The target is an endonuclease from Bacteroidota, possibly a single domain of a larger protein. The site on it combines a helix, the neighbouring strands and nearby loops, and the binder is an antibody Fv.

Target sequence: MKYYVYVLKSTMIEKHYVGFSTNVPRRLREHNAGKNRSTKPYRPYEILFIEAFDNKEGALSREKFLKSGQGREYIKKASWRNPPEADRLNTSPPMAGRI

Starting Fv: VH: QVQLVQSGAEVKKPGASVKVSCKASGYTFTNNLIHWVRQAPGQGLEWMGRINLKGGNTKYAPRLQDRVTMTRDTSTSTVYMELSSLRSEDTAVYYCARLPPQEDDTEDYWGQGTTVTVSS VL: DVVMTQSPLSLPVTLGQPASISCKSSNSLEFFGMLAFLNWFQQRPGQSPRRLIYEASRRDSGVPDRFSGSGSGTDFTLKISRVEAEDVGVYYCMQNFNSVYTFGQGTRLEIK

Predicted starting complex, target first:
């Protein structure tokens, strides 16, 4: 079973959301349907990037990092330096392939 | 009920620009993304980009990003697609569409299409 | 850039018989076990396109159950269990991972 940490970007304002799931398309649907209080006002969201993990502990550790101050700077720099098409393949470990 | 109504047909010369409008009505939803898709005669569909009607955020197909600009007017619920430096290859029907990204809603909605002809 | 390749490009089918349309992506749409962001669209003659399938296999509202989608990774299939006259048109697969949308070249379905 694969575990995913995902980062969404709002299409309304400069805002992103970090989450964890085994089913990212379903979670994106739930966010854009208004089922998450923090994302609801700034819908719709789009995937900025996804990172895959072989175990839950790795995924949870990465999610915690991306929610930290350093993680927010990582996300900001990734969005700023790399246009959306370049950023769509940024995964952890950093060597994850591009799509 | 959502409707997308586009501006009328255009005939342009190479090197000119065209600006196509798409007016949304019956639109009270949170999904304000309007996509532009074109179709050259006898050819398939090509995604050009999308704009958030309320927020104005845009994303363009990499192949077109140098020539396409999308804007909106929230007071009239209208989005615009402008394509510059027109070539004969840009002859196509241009559609605007609301594509529901993923929710348990509902049908996509498409405009009627706008024919743009680029000829010398 | 992801390239979506459909086959066949032309599909004559006897009314009431099954039809199968293949779509292959140049890159995996199920990257590192990610779920596919694969969609199918129908365009009837003289009409705007209409979405049939999203997330590879989920039917849109109002789409008859004779339409089904399947596949993962790079290989995806749209099936029509029994073709009806109203199914004539062009079918497109489309990927929308990371909000960059790419269509296949289309498959023209005709009744022979």
């Amino acid at each position: 079973m694969k575990y995913y940490v995902y980062v969404l970007k709002s299409t309304m304002i400069e805002k992103h959301y970090v989450g964890f799931s085994t089913n990212v398309p379903r979670r994106l649907r739930e966010h854009n349907a208004g089922k998450n209080r923090s994302t609801k006002p700034y819908r719709p969201y789009e995937i900025l990037f996804i990172e895959a993990f072989d175990n839950k502990e790795g995924a949870l550790s990465r999610e915690k990092f991306l929610k930290s101050g350093q993680g927010r700077e990582y996300i900001k720099k990734a969005s700023w330096r790399n246009p959306p098409e370049a950023d769509r393949l940024n995964t952890s470990p950093p060597m994850a392939g591009r799509i | 009920q959502v409707q997308l109504v586009q501006s009328g047909a255009e005939v342009k010369k190479p090197g000119a620009s065209v600006k196509v409008s798409c007016k949304a009505s019956g639109y009270t939803f949170t999904n304000n993304l309007i996509h532009w898709v074109r179709q050259a005669p006898g050819q398939g569909l090509e995604w050009m980009g999308r704009i958030n009607l309320k927020g104005g955020n845009t994303k363009y197909a990499p192949r077109l990003q140098d020539r396409v600009t999308m804007t909106r007017d929230t007071s009239t619920s209208t989005v615009y697609m402008e394509l510059s430096s027109l070539r004969s290859e840009d002859t196509a029907v241009y559609y605007c569409a609301r594509l529901p990204p993923q929710e348990d809603d509902t049908e996509d909605y498409w405009g009627q299409g706008t024919t743009v002809t680029v000829s010398s | 850039d992801v390239v979506m390749t459909q086959s066949p490009l032309s599909l004559p089918v006897t009314l009431g018989q099954p039809a199968s349309i293949s779509c292959k992506s140049s890159n995996s749409l199920e990257f590192f076990g990610m779920l596919a962001f694969l969609n199918w669209f129908q365009q009837r003659p003289g009409q705007s396109p209409r979405r049939l399938i999203y997330e590879a296999s989920r039917r849109d509202s109002g789409v008859p159950d004779r339409f089904s989608g399947s596949g993962s990774g790079t290989d995806f299939t749209l099936k029509i269990s029994r073709v009806e006259a109203e199914d004539v048109g062009v079918y497109y697969c489309m990927q929308n991972f990371n909000s960059v949308y790419t269509f296949g070249q289309g498959t023209r379905l005709e009744i022979k």

Residues are numbered sequentially along each chain, not by an antibody scheme. Every structure and binding outcome here is a computational estimate, and none has been measured.

In the starting model, VH L33 and N52 meet target T11, while VL L35 and F37 lie against target P25. Salt bridges join VH R50 to target E46 and VL E55 to target R29. Each variant is built on the running best, initially this design, and its mutations are kept only if they improve on it.

Variant VH E103D has a predicted affinity about equal to that of the running best. This CDR-H3 glutamate only grazes target R29, N32 and A33, and the aspartate, in a shifted pose, grazes N32 and A33. Shortening the side chain while keeping its charge seems to matter little, and E103 stays.

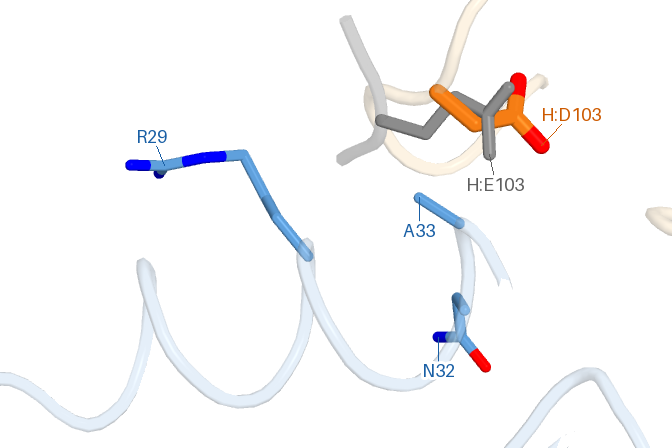
VH E103D beside target R29, N32 and A33, with the old side chain gray, the new one orange and target residues blue. The close-ups each come from a single predicted structure, whose polar contacts are dashed; the text goes by what most predictions agree on, which may be fewer bonds.

With VL S28W, the modelled hold on the target tightens. The CDR-L1 serine has no stable contact, and the tryptophan merely brushes target R88. However, the pose shifts: VL F32 gains packing on target V24 and P25, and VL F97 on target I47, while VH Q102 leaves target L28. The benefit may therefore come from how the bulky ring reseats the light chain. S28W is carried forward.

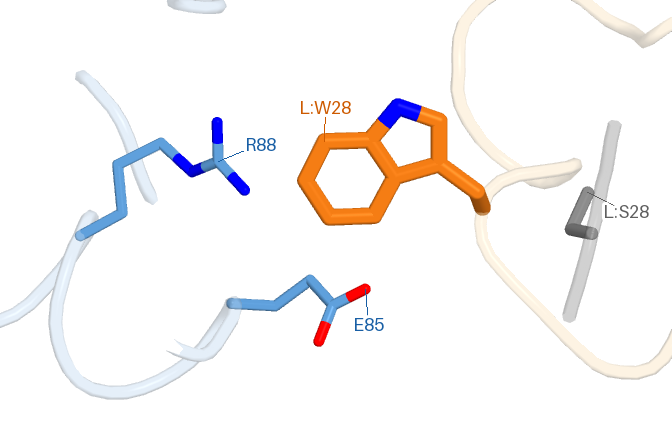
VL S28W near target E85 and R88, with the old binder laid onto the new pose.

Introduced into the running best, VH K54L produces a loss in predicted binding. Both side chains rest on target M12 from CDR-H2, so the contacts do not explain the loss, although the pose moves. Pairing a hydrophobic residue with a methionine is no guarantee of a gain, and K54 stays.

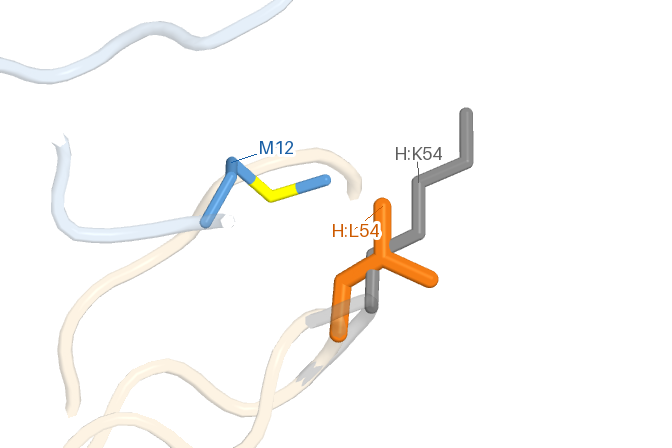
VH K54L beside target M12.

Variant VH E103N increases the computed affinity. Where the glutamate skims target R29 and A33, the asparagine hydrogen-bonds to R29 through its own backbone. As the pose adjusts, VH N32 bonds to the backbone of target R43, VH N52 packs against target M12, and VH P101 against target N32. In exchange, VH N57 leaves target T11, and VL F32 leaves target V24 and P25. Since the similarly sized aspartate makes no difference, a small neutral amide probably helps this loop settle. E103N joins S28W in the running best.

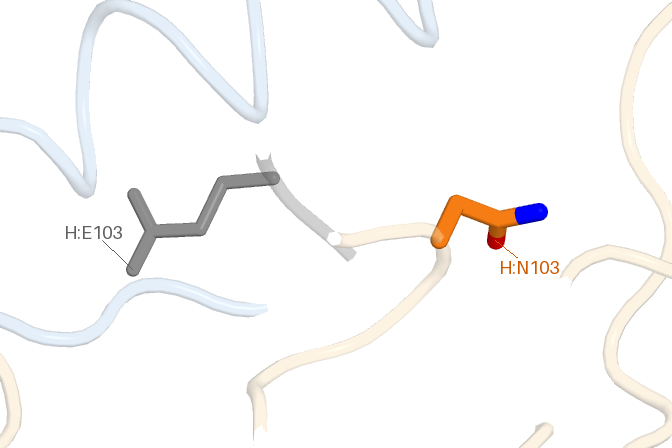
VH E103N, with the old binder laid onto the new pose and no target residue close enough to draw.

With VH L33Y, the predicted hold loosens sharply. The CDR-H1 leucine nestles against target T11 and P44, whereas the tyrosine variant cannot be placed reliably, so its contacts are unknown. A plausible reading is that the space is too tight for an aromatic ring. L33 is retained.

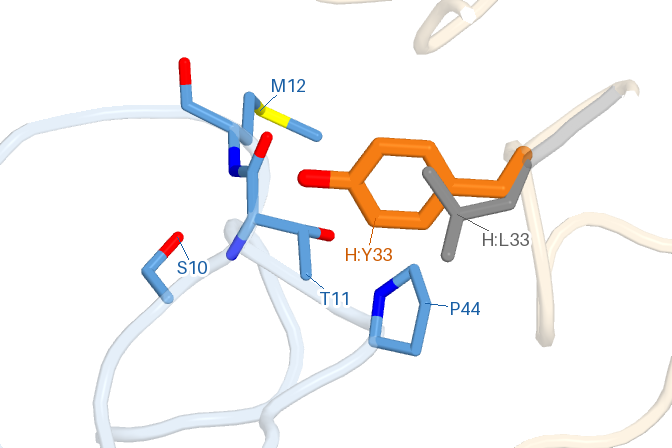
VH L33Y laid onto the earlier design's pose, with target S10, T11, M12 and P44.

Introducing VL L35Y produces a loss in modelled binding. This CDR-L1 leucine covers a hydrophobic patch of target P25, I47 and I50, but the tyrosine only brushes P25. VL F31 and F37 also lose target W80, although F31 picks up I50. The nonpolar patch may accommodate the tyrosine hydroxyl poorly, and the mutation is dropped.

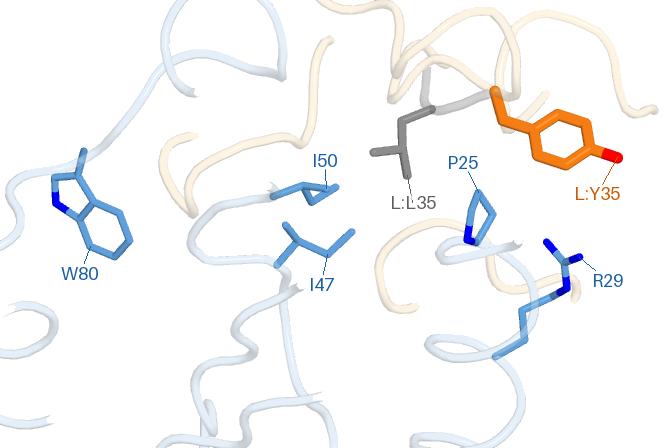
VL L35Y with target P25, R29, I47, I50 and W80.

Variant VH P101N/D104Y greatly decreases the predicted affinity. In CDR-H3, the proline sits against target N32 and P44, while its replacement makes only glancing contact there and with Y45 and E46. The tyrosine takes over that packing, replacing an aspartate that hardly reaches target R29 and N32. Yet the pose shifts, breaking the hydrogen bonds from VH Q102 to the backbone of target I47 and from VH N103 to target R29. Losing a rigid proline could unsettle the loop, but the two mutations cannot be judged separately. Neither is kept.

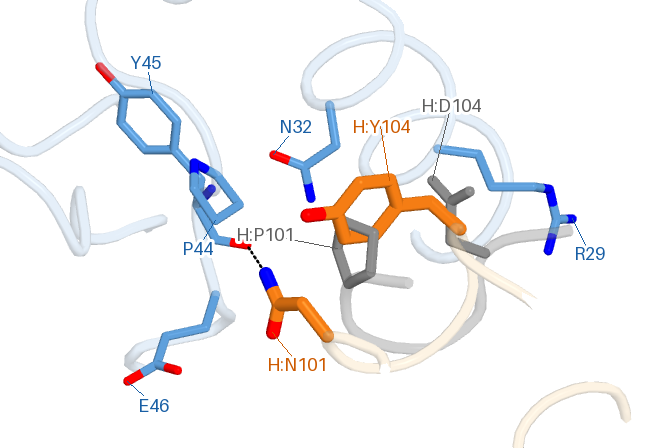
VH P101N/D104Y with target R29, N32, P44, Y45 and E46.

With VH N103Y, the computed hold loosens. The tyrosine lies against target P25 and L28, but the backbone hydrogen bond to target R29 disappears, and VL L35 loses target I47. Added bulk apparently does not repay the polar contact that asparagine allows, so N103 remains.

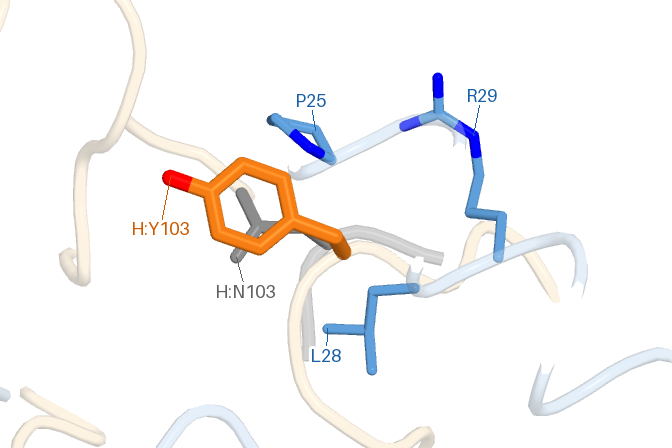
VH N103Y with target P25, L28 and R29.

Placed in the running best, VL F32L produces a loss in expected binding. The CDR-L1 phenylalanine spans target Y4, I50, A52 and I99, whereas the leucine, in an altered pose, keeps only Y4. Both are hydrophobic, which suggests that the breadth and reach of the ring matter. F32 stays.

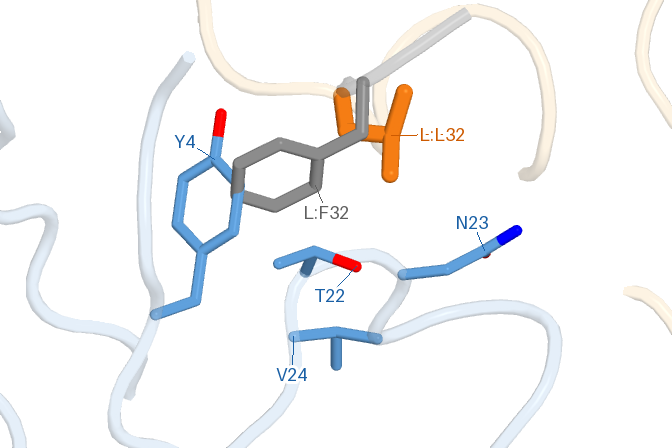
VL F32L with target Y4, T22, N23 and V24, the old binder laid onto the new pose.

Variant VH D104K/D105S has a far lower predicted affinity than the running best. D104 lightly touches target R29 and N32, while D105 and both replacements make no lasting contact. The binder shifts, and VH P101 comes away from target N32 and P44. Trading two negative charges for a positive one near target R29 may be unfavorable, or the loop may change shape, but neither mutation can be singled out. Both aspartates stay.

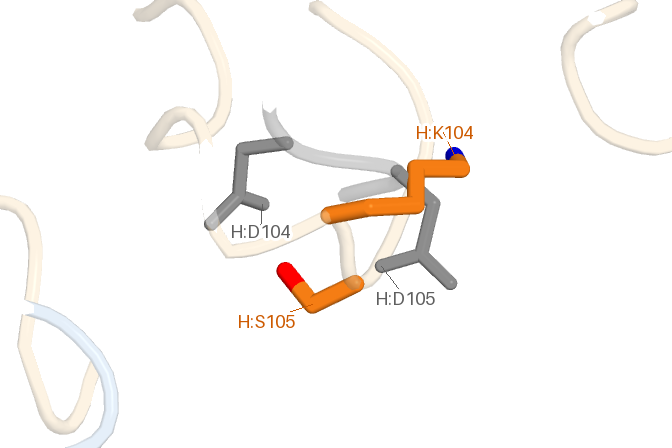
VH D104K/D105S, with the old binder laid onto the new pose and no target residue near enough to draw.

With VL L35F, the modelled hold is essentially unchanged. The phenylalanine keeps target P25, I47 and I50 and adds V24 and L28. Elsewhere, the salt bridge from VL E55 to target R29 is lost, as is the contact of VL F37 with target W80, perhaps cancelling the gain. Tolerance of this ring supports the idea that the hydroxyl is what hampers tyrosine. The running best keeps L35.

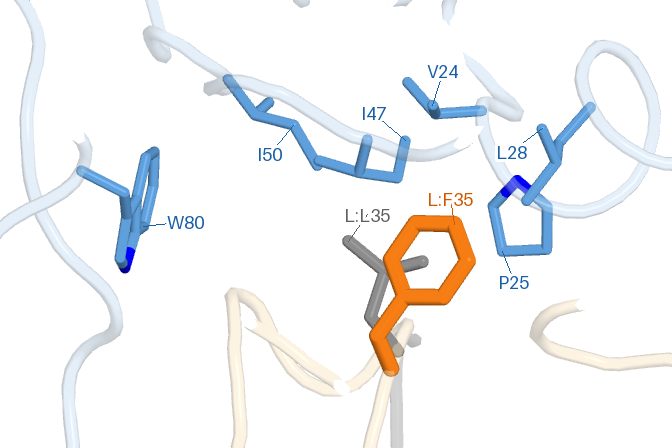
VL L35F with target V24, P25, L28, I47, I50 and W80.

Introduced into the running best, VL F31K reduces predicted binding. The CDR-L1 phenylalanine rests on target W80 and P83, while the lysine, with the pose displaced, scarcely reaches target D87. So slight an approach to an opposite charge is probably a poor substitute for aromatic packing, and F31 is retained.

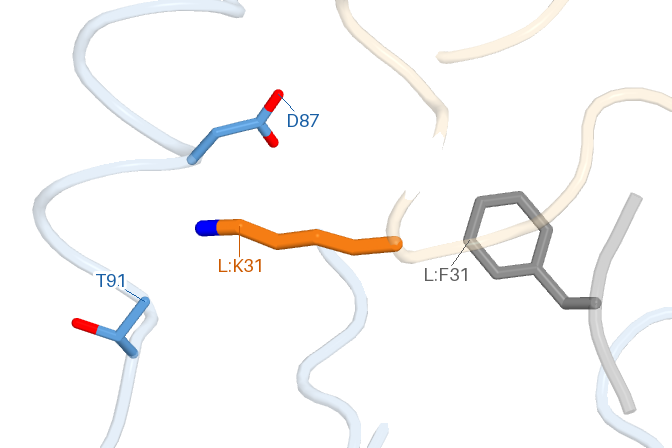
VL F31K near target D87 and T91, with the old binder laid onto the new pose.

Variant VH D105N roughly matches the running best in computed affinity. The aspartate has no persistent contact, and the asparagine just reaches target R29. VL N27 loses a hydrogen bond to target N82 and VL F31 leaves target P83, at no evident net cost. The charge at VH 105 thus appears dispensable on its own, but without a gain D105 stays.

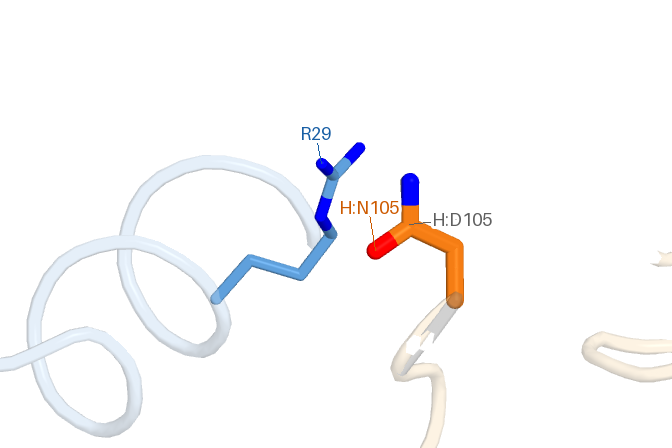
VH D105N beside target R29.

With VH N52Y, the predicted hold becomes much looser. The CDR-H2 asparagine hydrogen-bonds to target T11 and fits against T11 and M12, whereas the tyrosine retains only M12. The pose changes, separating VH K54 from target M12 and breaking the bond from VH N103 to target R29. As at VH 33, a large ring seems ill suited to the surface around target T11. N52 remains.

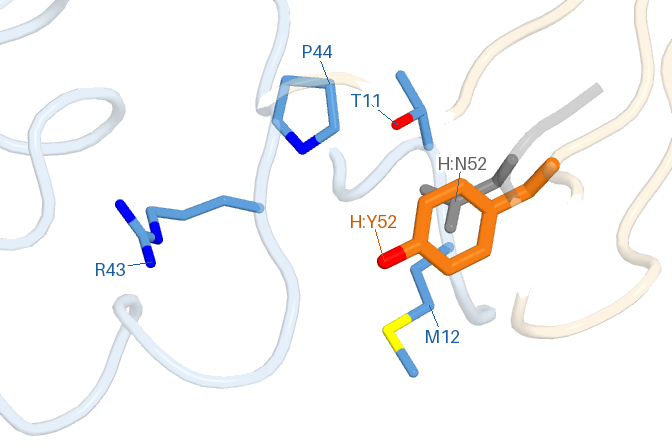
VH N52Y with target T11, M12, R43 and P44.

Introduced together, VH N32W/VL M34L produce a gain in predicted binding. In CDR-H1, the asparagine's bond to the backbone of target R43 is lost, and the tryptophan finds no stable partner. In CDR-L1, the leucine covers target Y4, V24 and P25 just as the methionine does. These local contacts do not explain the gain, which may arise from the shifted pose. VH K54 and N103 now bond to the backbones of target P41 and P25, respectively, and VL F31 meets target I50 as VL L35 leaves it. The bond from the VH N103 backbone to target R29 is lost. Neither mutation can be credited alone, and both are kept.

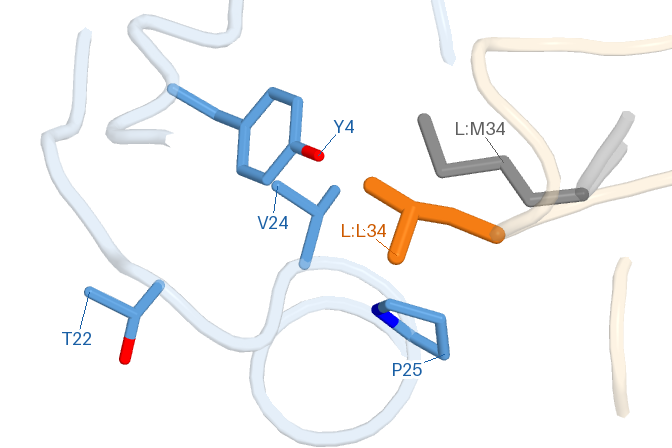
VL M34L with target Y4, T22, V24 and P25.

The best design overall carries VH N32W/E103N and VL S28W/M34L. It is predicted to bind far better than the start, and its interface is modelled with confidence.

Final Fv: VH: QVQLVQSGAEVKKPGASVKVSCKASGYTFTNWLIHWVRQAPGQGLEWMGRINLKGGNTKYAPRLQDRVTMTRDTSTSTVYMELSSLRSEDTAVYYCARLPPQNDDTEDYWGQGTTVTVSS VL: DVVMTQSPLSLPVTLGQPASISCKSSNWLEFFGLLAFLNWFQQRPGQSPRRLIYEASRRDSGVPDRFSGSGSGTDFTLKISRVEAEDVGVYYCMQNFNSVYTFGQGTRLEIK

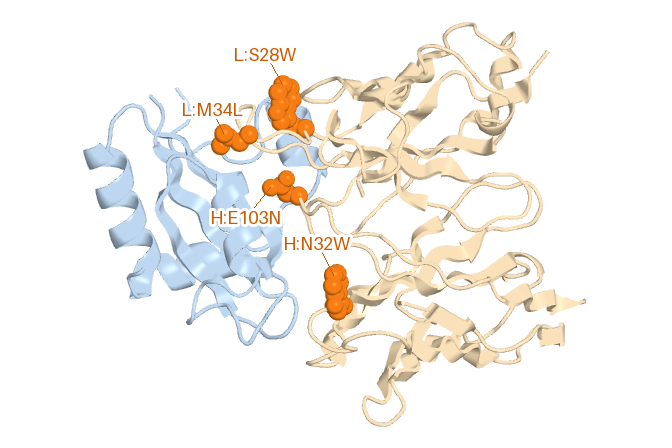
The whole final complex, with the target pale blue, the binder pale orange and side chains that differ from the start as orange spheres.

Against this target, the predictions favor a hydrophobic CDR-L1. Aromatic VL F31 and F32 cover the target strand from F49 to A52, with F32 also on target Y4. VL L34 and L35 lie around target P25, and phenylalanine is tolerated at VL 35. VL W28 ends up against target T91, S92 and P93.

On VH, they favor compact side chains, L33 and N52, beside target T11, and lysine at 54. R50, never varied, keeps its salt bridge to target E46. CDR-H3 fares best with a small neutral amide at 103, which in the final model bonds to target R29 and the P25 backbone, alongside VH P101 on target P44 and VH Q102 bonded to the target I47 backbone.

The predictions argue against tyrosine at VH 33, 52 or 103 or at VL 35, against giving up the rings at VL 31 and 32, and against the paired CDR-H3 mutations that remove D104 along with P101 or D105.